# Substitutions in a minibinder against a Chitinophagaceae nucleotidyltransferase domain-containing protein

The target was a nucleotidyltransferase domain-containing protein from Chitinophagaceae.

Target sequence: MAPVVENNIEKIIEACKLMQVKSLHVFGSAARGNDFSSESDIDFLYSMEIDEQGLTKGNFDYFDLLWKLEEITGRKVDLVADKKIRNKYFAESIASDKVKVYEA

Starting binder sequence: LSKEIFKYIRKKLNQYLQLLLQEDDDDLYDELEDLISAFKRYAEQGGSIDDDTLKKIFKKMKKFEVKLEKKQ

The two are predicted to dock like this:
Amino acid sequence: MAPVVENNIEKIIEACKLMQVKSLHVFGSAARGNDFSSESDIDFLYSMEIDEQGLTKGNFDYFDLLWKLEEITGRKVDLVADKKIRNKYFAESIASDKVKVYEA
Amino acid sequence: LSKEIFKYIRKKLNQYLQLLLQEDDDDLYDELEDLISAFKRYAEQGGSIDDDTLKKIFKKMKKFEVKLEKKQ
Repeated sequence: MAPVVENNIEKIIEACKLMQVKSLHVFGSAARGNDFSSESDIDFLYSMEIDEQGLTKGNFDYFDLLWKLEEITGRKVDLVADKKIRNKYFAESIASDKVKVYEA
Repeated sequence: LSKEIFKYIRKKLNQYLQLLLQEDDDDLYDELEDLISAFKRYAEQGGSIDDDTLKKIFKKMKKFEVKLEKKQ
């Protein structure tokens, strides 16, 4: 896991708790750490608890989470929803390299 | 005025994302990501609000909404 994520992990966890995120993983180069550069974006995979109507809980705002993660890390962030992905090569790549940051 | 349109688009994009979390449609999700990216770029330009750019995003969003409603 890249130092930029590791060194800020408590702030990232706090943001996830405040926004009621169900899970957050890092994937891609930031998860692997050995091909992460100063030019690399940080790839996060998030999930939300879904109510009986199929909606996320309460006050979740994708842009609040996105911009908070960018503020905490000082990096551009790609924030991807954890949903069923039809492209199995992309799904398998994420599954093989993702690293858990937070789970409620 | 433009501030109200901005808030509306942000709210709608969040609603669309929530709905697509239930669906296995990568093409719709990719289209939503393009809309989110356009809105993100607009928002990050230091509060420079261009009515034409915002109107274009709104128009694309409404077209996306029609596609989403047909899938429901």

No binding measurements underlie this document; every structure and outcome was predicted by computation.

Step 1. The R10I+A43L variant looked like a worse binder in the predictions than the starting design, which remained the current lead. In binder helix 1, R10 had formed salt bridges with target D61 and D64 and rested on F63. Isoleucine packed against target F63 and W67 but had no charge to offer the aspartates. In helix 2, the larger L43 only grazed target W67, against which alanine had fitted. Either substitution could have caused the decline.

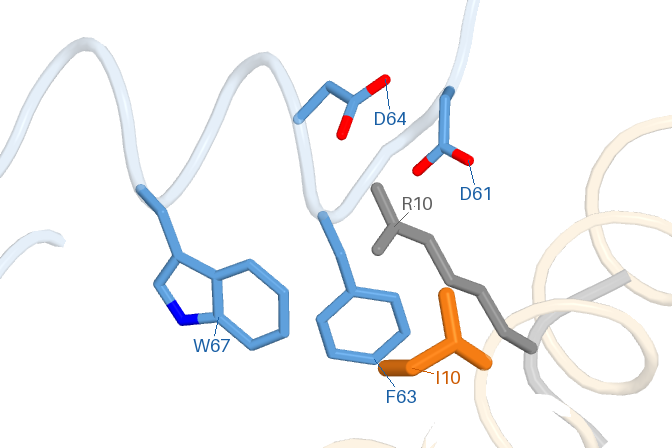
R10I beside target D61, F63, D64 and W67, with the old side chain in gray, the new one in orange and target residues in blue. Each close-up shows one of several predicted models, with close polar atoms joined by dashes; the discussion ignores those that don't recur across predictions.

Step 2. With L19I engineered into the binder, the target was predicted to find it an essentially unchanged partner. Neither side chain made a persistent target contact from this helix 1 position, which probably explained the indifference. The substitution was not kept.

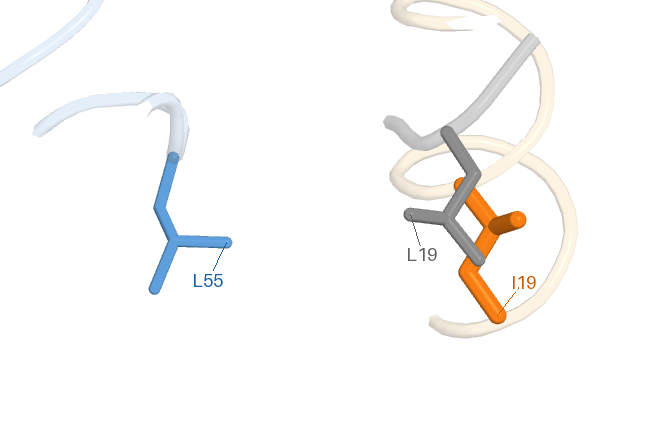
L19I with target L55.

Step 3. The computed outcome of D26W for engagement of the target was no appreciable change, and the lead stood. Binder D26, in helix 2, had paired with target K83, packed against I85 and R86, and hydrogen-bonded to the backbone of R86 and N87. Tryptophan instead lay against target K84 and R86. Packing an aromatic ring on these long side chains may have offset the lost polar bonds.

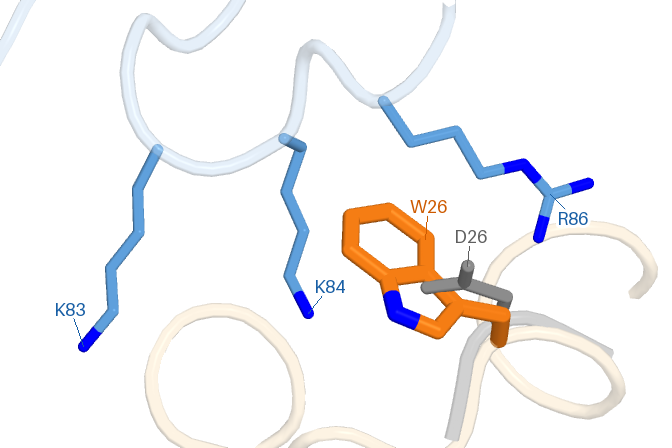
D26W near target K83, K84 and R86, with the old binder superimposed on the new pose.

Step 4. When N14H+L17F was modelled, the current lead remained by far the better binder. In binder helix 1, N14 had hydrogen-bonded to target D61 and the backbone of Y62, while L17 packed against Y62. The variant could not be placed reliably on the target, so its contacts were unknown. Two rings may have been too bulky for this closely fitted patch.

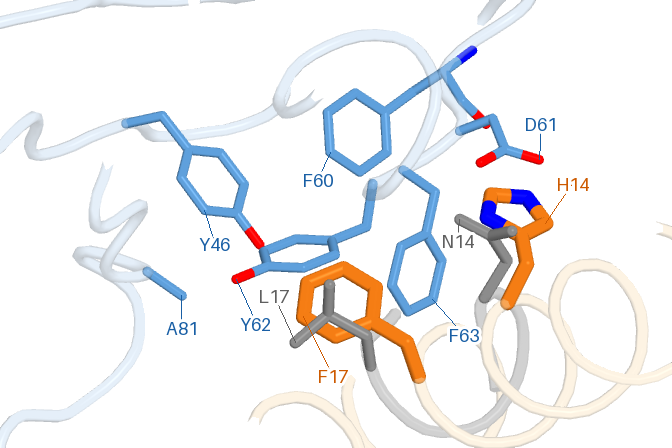
N14H+L17F with target residues including D61, Y62 and F63.

Step 5. Set against the current lead, R10P+E33Q was predicted to bind about equally well and was not adopted. Binder P10 gave up the salt bridges to target D61 and D64 and packed against F63 and W67. In helix 2, E33 had only brushed target V80, and glutamine made no lasting contact. The arginine's salt bridges thus appeared dispensable in this combination. The contacts did not explain why proline, usually disruptive in a helix, was tolerated.

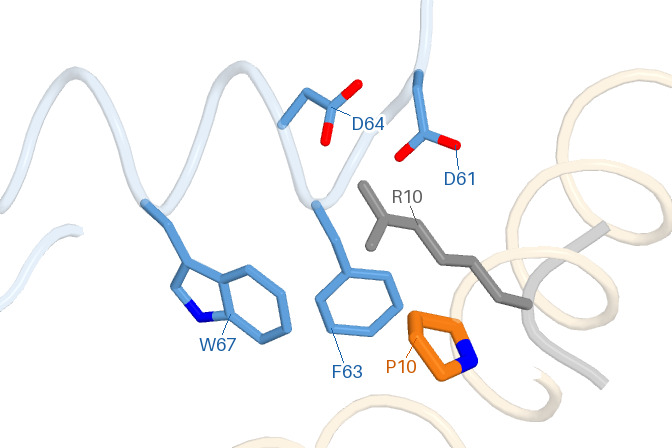
R10P with target D61, F63, D64 and W67.

Step 6. E23S was predicted to enhance affinity relative to the current lead, and the variant took its place. In the loop between binder helices 1 and 2, glutamate had scarcely reached target K83, whereas S23 hydrogen-bonded to it through the main chain. Binder K40 also gained a salt bridge with target D78, although D26 and Y29 lost hydrogen bonds to the target backbone. Since the new bond to K83 did not use the serine hydroxyl, the smaller residue may have helped by letting the loop settle differently.

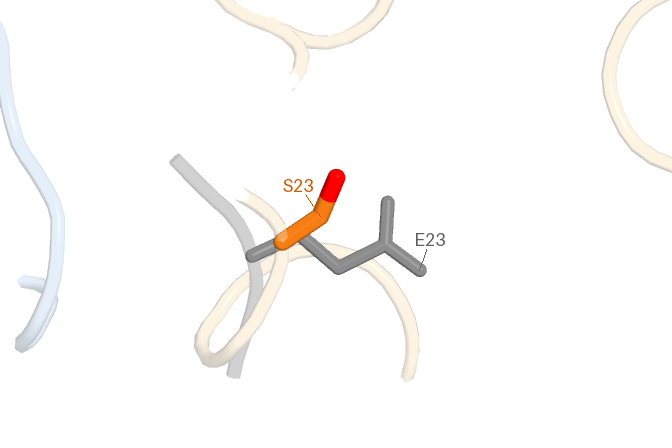
E23S, with no target residue near enough to be shown.

Step 7. The Q18A+D26F variant was modelled as a better binder than the current lead and was carried forward. Binder A18, in helix 1, still touched target T56 but lost the glutamine's hydrogen bond to it. Binder D26 had by now only marginal contact with target K83 and N87. Phenylalanine packed across target K84, I85 and R86, with a main-chain hydrogen bond to R86, and binder D24 gained a salt bridge with K84. The ring plausibly suited the hydrocarbon portions of this basic loop, although the two substitutions were not tested separately.

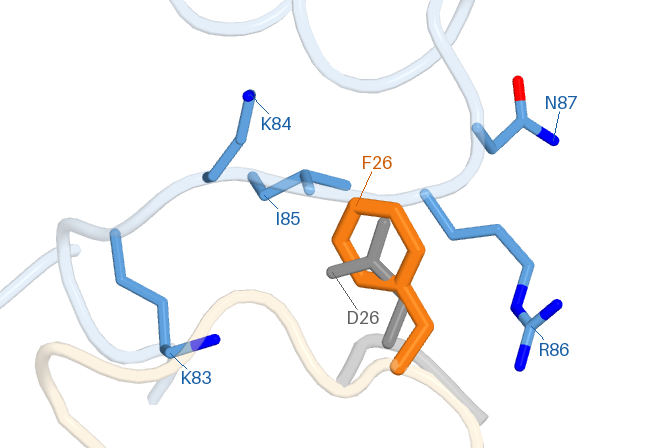
D26F with target K83, K84, I85, R86 and N87.

Step 8. Introducing Y29Q+F39W left the binder a similar partner for the target in the predictions, and neither substitution was retained. In binder helix 2, Q29 lay against target K83 as tyrosine had, while W39 kept the contact with target F63 and extended to W67. Binder E33 gained a salt bridge with target K83, but S23 lost its bond to that residue. The larger ring brought no net benefit in this pairing.

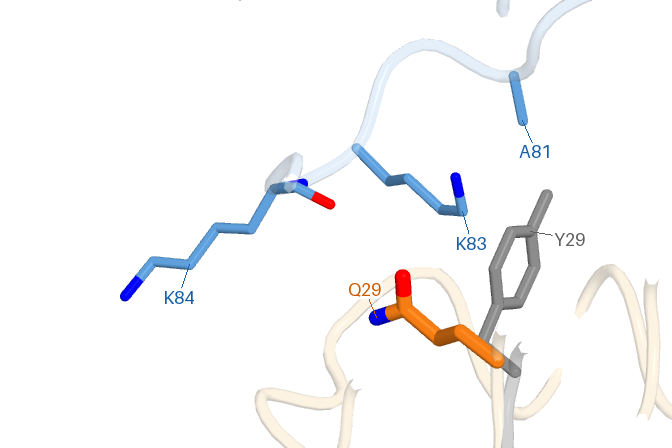
Y29Q with target A81, K83 and K84.

Step 9. For engagement of the target, the predicted outcome of R10E+L13R was a large loss, and the lead was unchanged. No dependable pose emerged. Binder R10 had paired with target D61 and D64, and both R10 and L13, a turn further along helix 1, had packed against F63. Repulsion of glutamate by the aspartates and the replacement of a hydrophobic contact with a charge were both plausible causes.

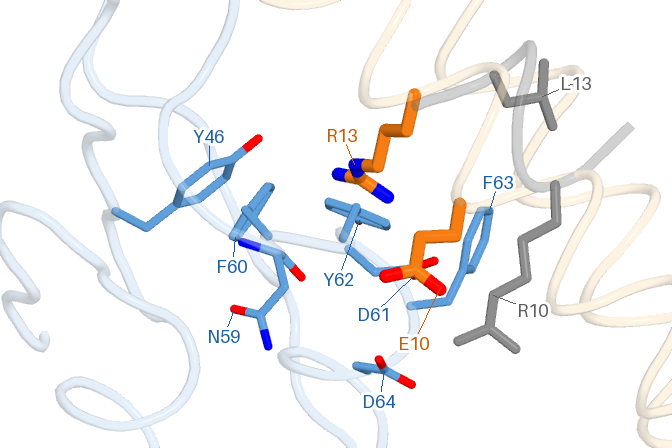
R10E+L13R superimposed on the earlier design's pose, with target residues including D61, F63 and D64.

Step 10. With R10T+L20D in place, the variant was expected to bind less well than the current lead, which was kept. Binder T10 still touched target F63 but formed no salt bridges with D61 or D64. In helix 1, L20 had hardly met target K83, whereas aspartate made both a salt bridge and a main-chain hydrogen bond with it. These new bonds were not enough, and the decline could not be assigned to one position.

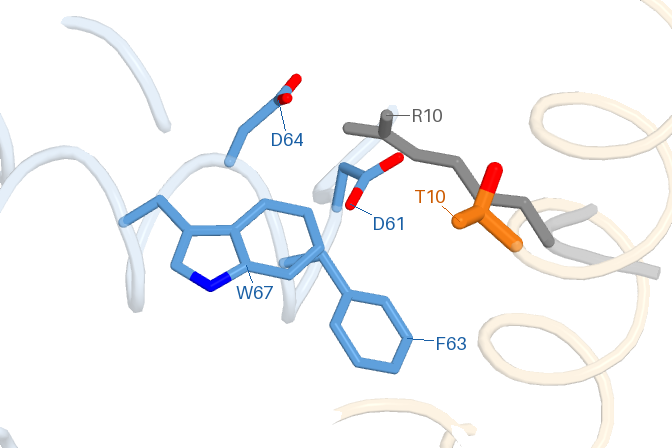
R10T with target D61, F63, D64 and W67.

Step 11. Against the current lead, R10E+F26H was predicted to bind much more weakly and was discarded. Binder E10 packed against target F63 and hydrogen-bonded to W67, but brought negative charge to a site where arginine had paired with D61 and D64. Binder H26 touched only target R86, giving up K84 and I85, and the salt bridge from binder D24 to K84 disappeared. Both regions may have contributed to the loss.

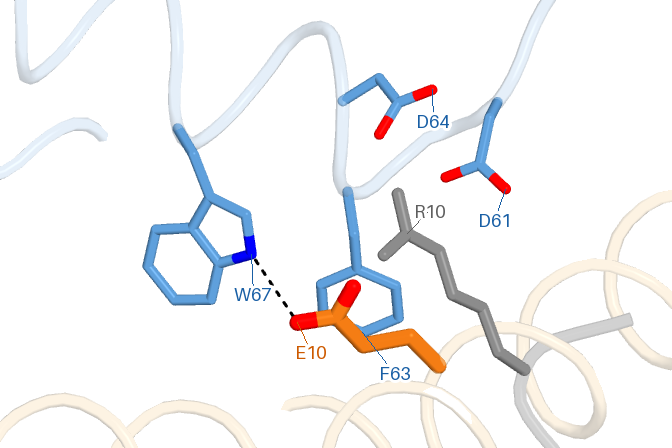
R10E with target D61, F63, D64 and W67.

Step 12. Y29P was predicted to reduce affinity sharply relative to the current lead and was rejected. Binder Y29 had rested on target K83, whereas proline made no stable contact. Nearby, binder F26 lost its hold on target R86, and D24 its salt bridge with K84. Glutamine had been tolerated here alongside F39W, so the likelier cause was distortion of helix 2 by proline rather than loss of the ring itself.

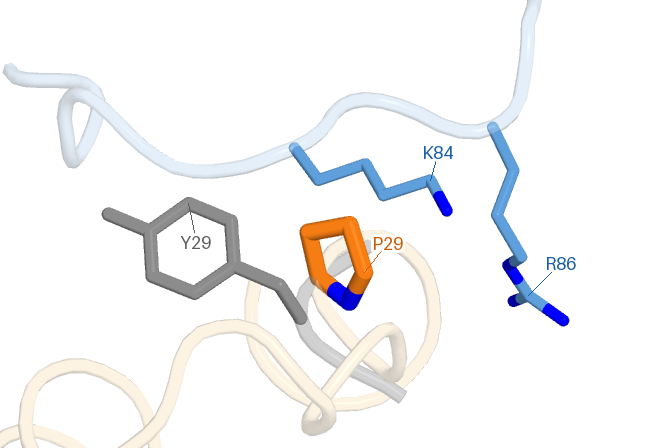
Y29P near target K84 and R86, with the old binder superimposed on the new pose.

Step 13. The F26E variant looked like a worse binder than the current lead in the model and was not kept. Binder E26 retained only packing against target R86, losing K84, I85 and the main-chain hydrogen bond. Binder D24 again lost its salt bridge with target K84. Despite the loop's positive charge, phenylalanine appeared to serve better than an acid, probably because it covered more of the surface.

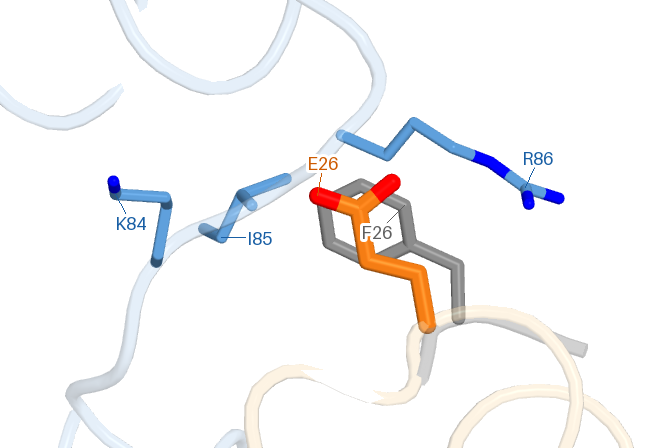
F26E with target K84, I85 and R86.

Step 14. Once I36M+K40R was introduced, the target was predicted to find the binder a tighter partner, and this variant became the current lead. In binder helix 2, M36 packed against target Y62 and F63 as isoleucine had. Binder R40 kept the contact with target L66 and restored a salt bridge to E70 and a hydrogen bond to the V77 backbone, which K40 had made in the starting design but no longer did. Arginine's broad guanidinium group may have held both partners more readily, although flexible methionine could also have improved the fit.

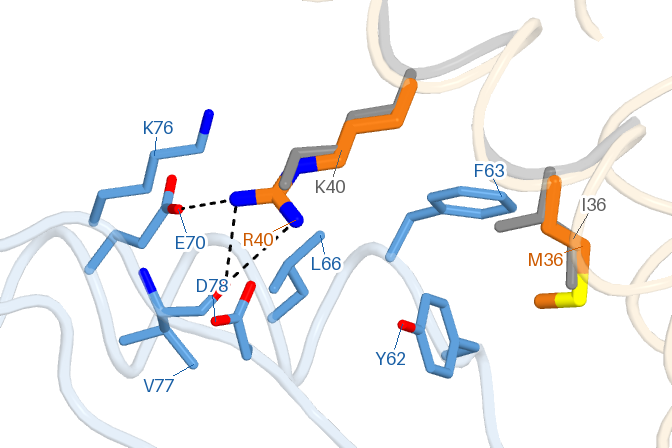
I36M+K40R with target residues including Y62, F63, L66, E70 and V77.

Step 15. The modelled outcome of L21F for target engagement was essentially no change, so the lead retained leucine. At the end of binder helix 1, L21 had lightly brushed several target residues. Phenylalanine packed against target Y46, S47, M48, A81 and D82, while binder L17 and A18 gained contacts with target M48 and L55, respectively. The contacts did not reveal why this fuller packing gave no advantage.

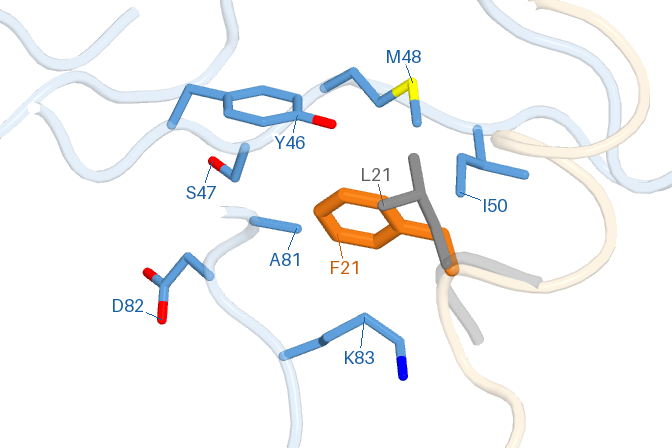
L21F with target residues including Y46, S47, M48, A81 and D82.

Step 16. When L21Y+Q22D was evaluated, the current lead remained the better predicted binder. Binder Y21 packed broadly and hydrogen-bonded to target D82, K84 and the M48 backbone. In the adjoining loop, D22 kept the glutamine's contact with target I50 and added a salt bridge with K83. However, binder S23 switched its bond from target K83 to K84, F26 lost target I85, and D27 lost a salt bridge with target R86. The new contacts may have come at the expense of the existing fit.

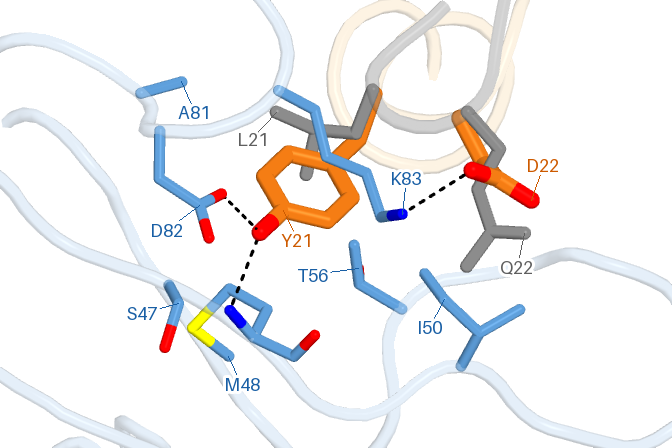
L21Y+Q22D with target residues including M48, I50, D82 and K83.

Step 17. Compared with the current lead, A43G+K56D was expected to bind more weakly and was set aside. Without alanine's methyl group, binder G43 made little contact with target W67, and neighbouring E44 lost its hydrogen bond to that residue. Binder position 56, in helix 3, had no consistent target contact in either form. Poorer packing or a less stable helix at the glycine could have been responsible, but an indirect effect of the charge reversal was not excluded.

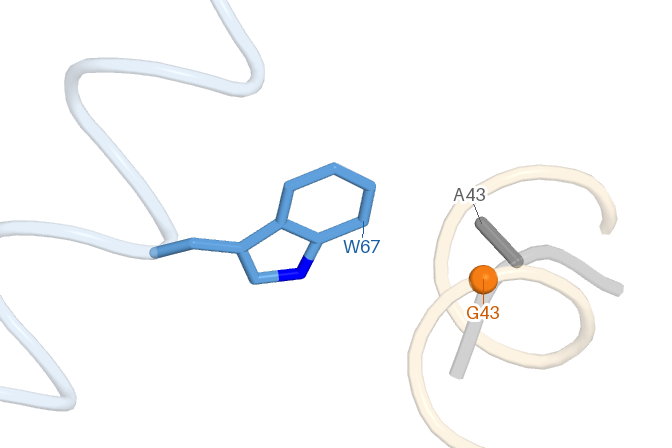
A43G with target W67.

Step 18. R10K+L20D was predicted to reduce affinity greatly, and the current lead was retained. Binder K10 preserved the salt bridges with target D61 and D64 and the packing against F63. Binder D20, like leucine, was barely in contact with target K83, and S23 lost its bond to that residue. These modest changes did not account for so large a loss. L20D had now appeared in two unfavourable pairs, which cast suspicion on it without isolating it.

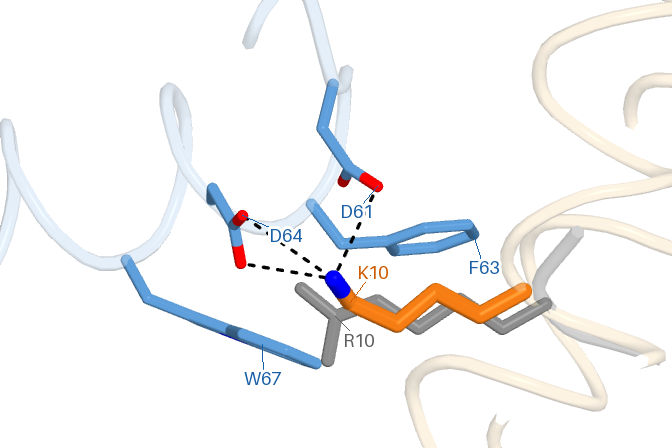
R10K with target D61, F63, D64 and W67.

The best design overall was that of step 14, which carried Q18A+E23S+D26F+I36M+K40R. It had a confidently modelled interface and was predicted to bind far better than the starting design.

Final binder sequence: LSKEIFKYIRKKLNQYLALLLQSDDFDLYDELEDLMSAFRRYAEQGGSIDDDTLKKIFKKMKKFEVKLEKKQ

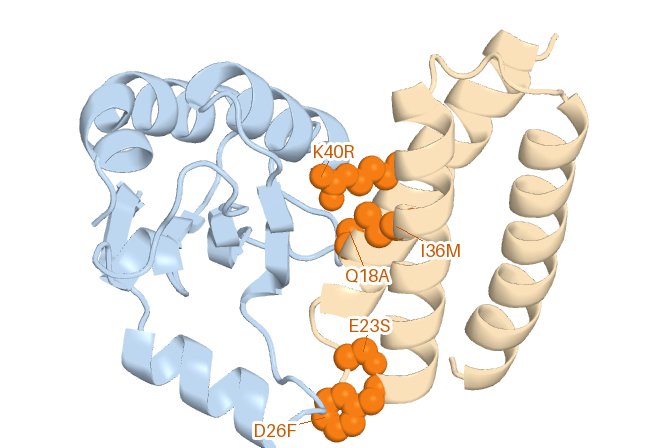
The final complex, with the target in pale blue, the binder in pale orange and side chains that differ from the start as orange spheres.

Taken together, the predictions favoured hydrophobic cover for target Y62 and F63, supplied by binder L13, L17, M36 and F39, with a small A43 against W67. Around this patch, the favoured polar partners were binder N14 for target D61 and the Y62 backbone, and R40 for target E70 and the V77 backbone. Binder R10 complemented target D61 and D64, and no variant replacing it did better, although its salt bridges appeared neither indispensable nor sufficient. At the target's basic loop from K83 to R86, the predictions favoured serine at binder position 23, phenylalanine at 26 and an undistorted helix at 29, with D27 and D30 pairing with target R86.

The clearest substitutions to avoid were Y29P and F26E, each unfavourable alone. On the less certain evidence of paired substitutions, the predictions also disfavoured acids at binder positions 10 and 20, charge at 13, bulkier rings at 14 and 17, and leucine or glycine at 43. Additional contacts from aromatic residues at binder positions 21 and 39 brought no predicted gain in the variants tried.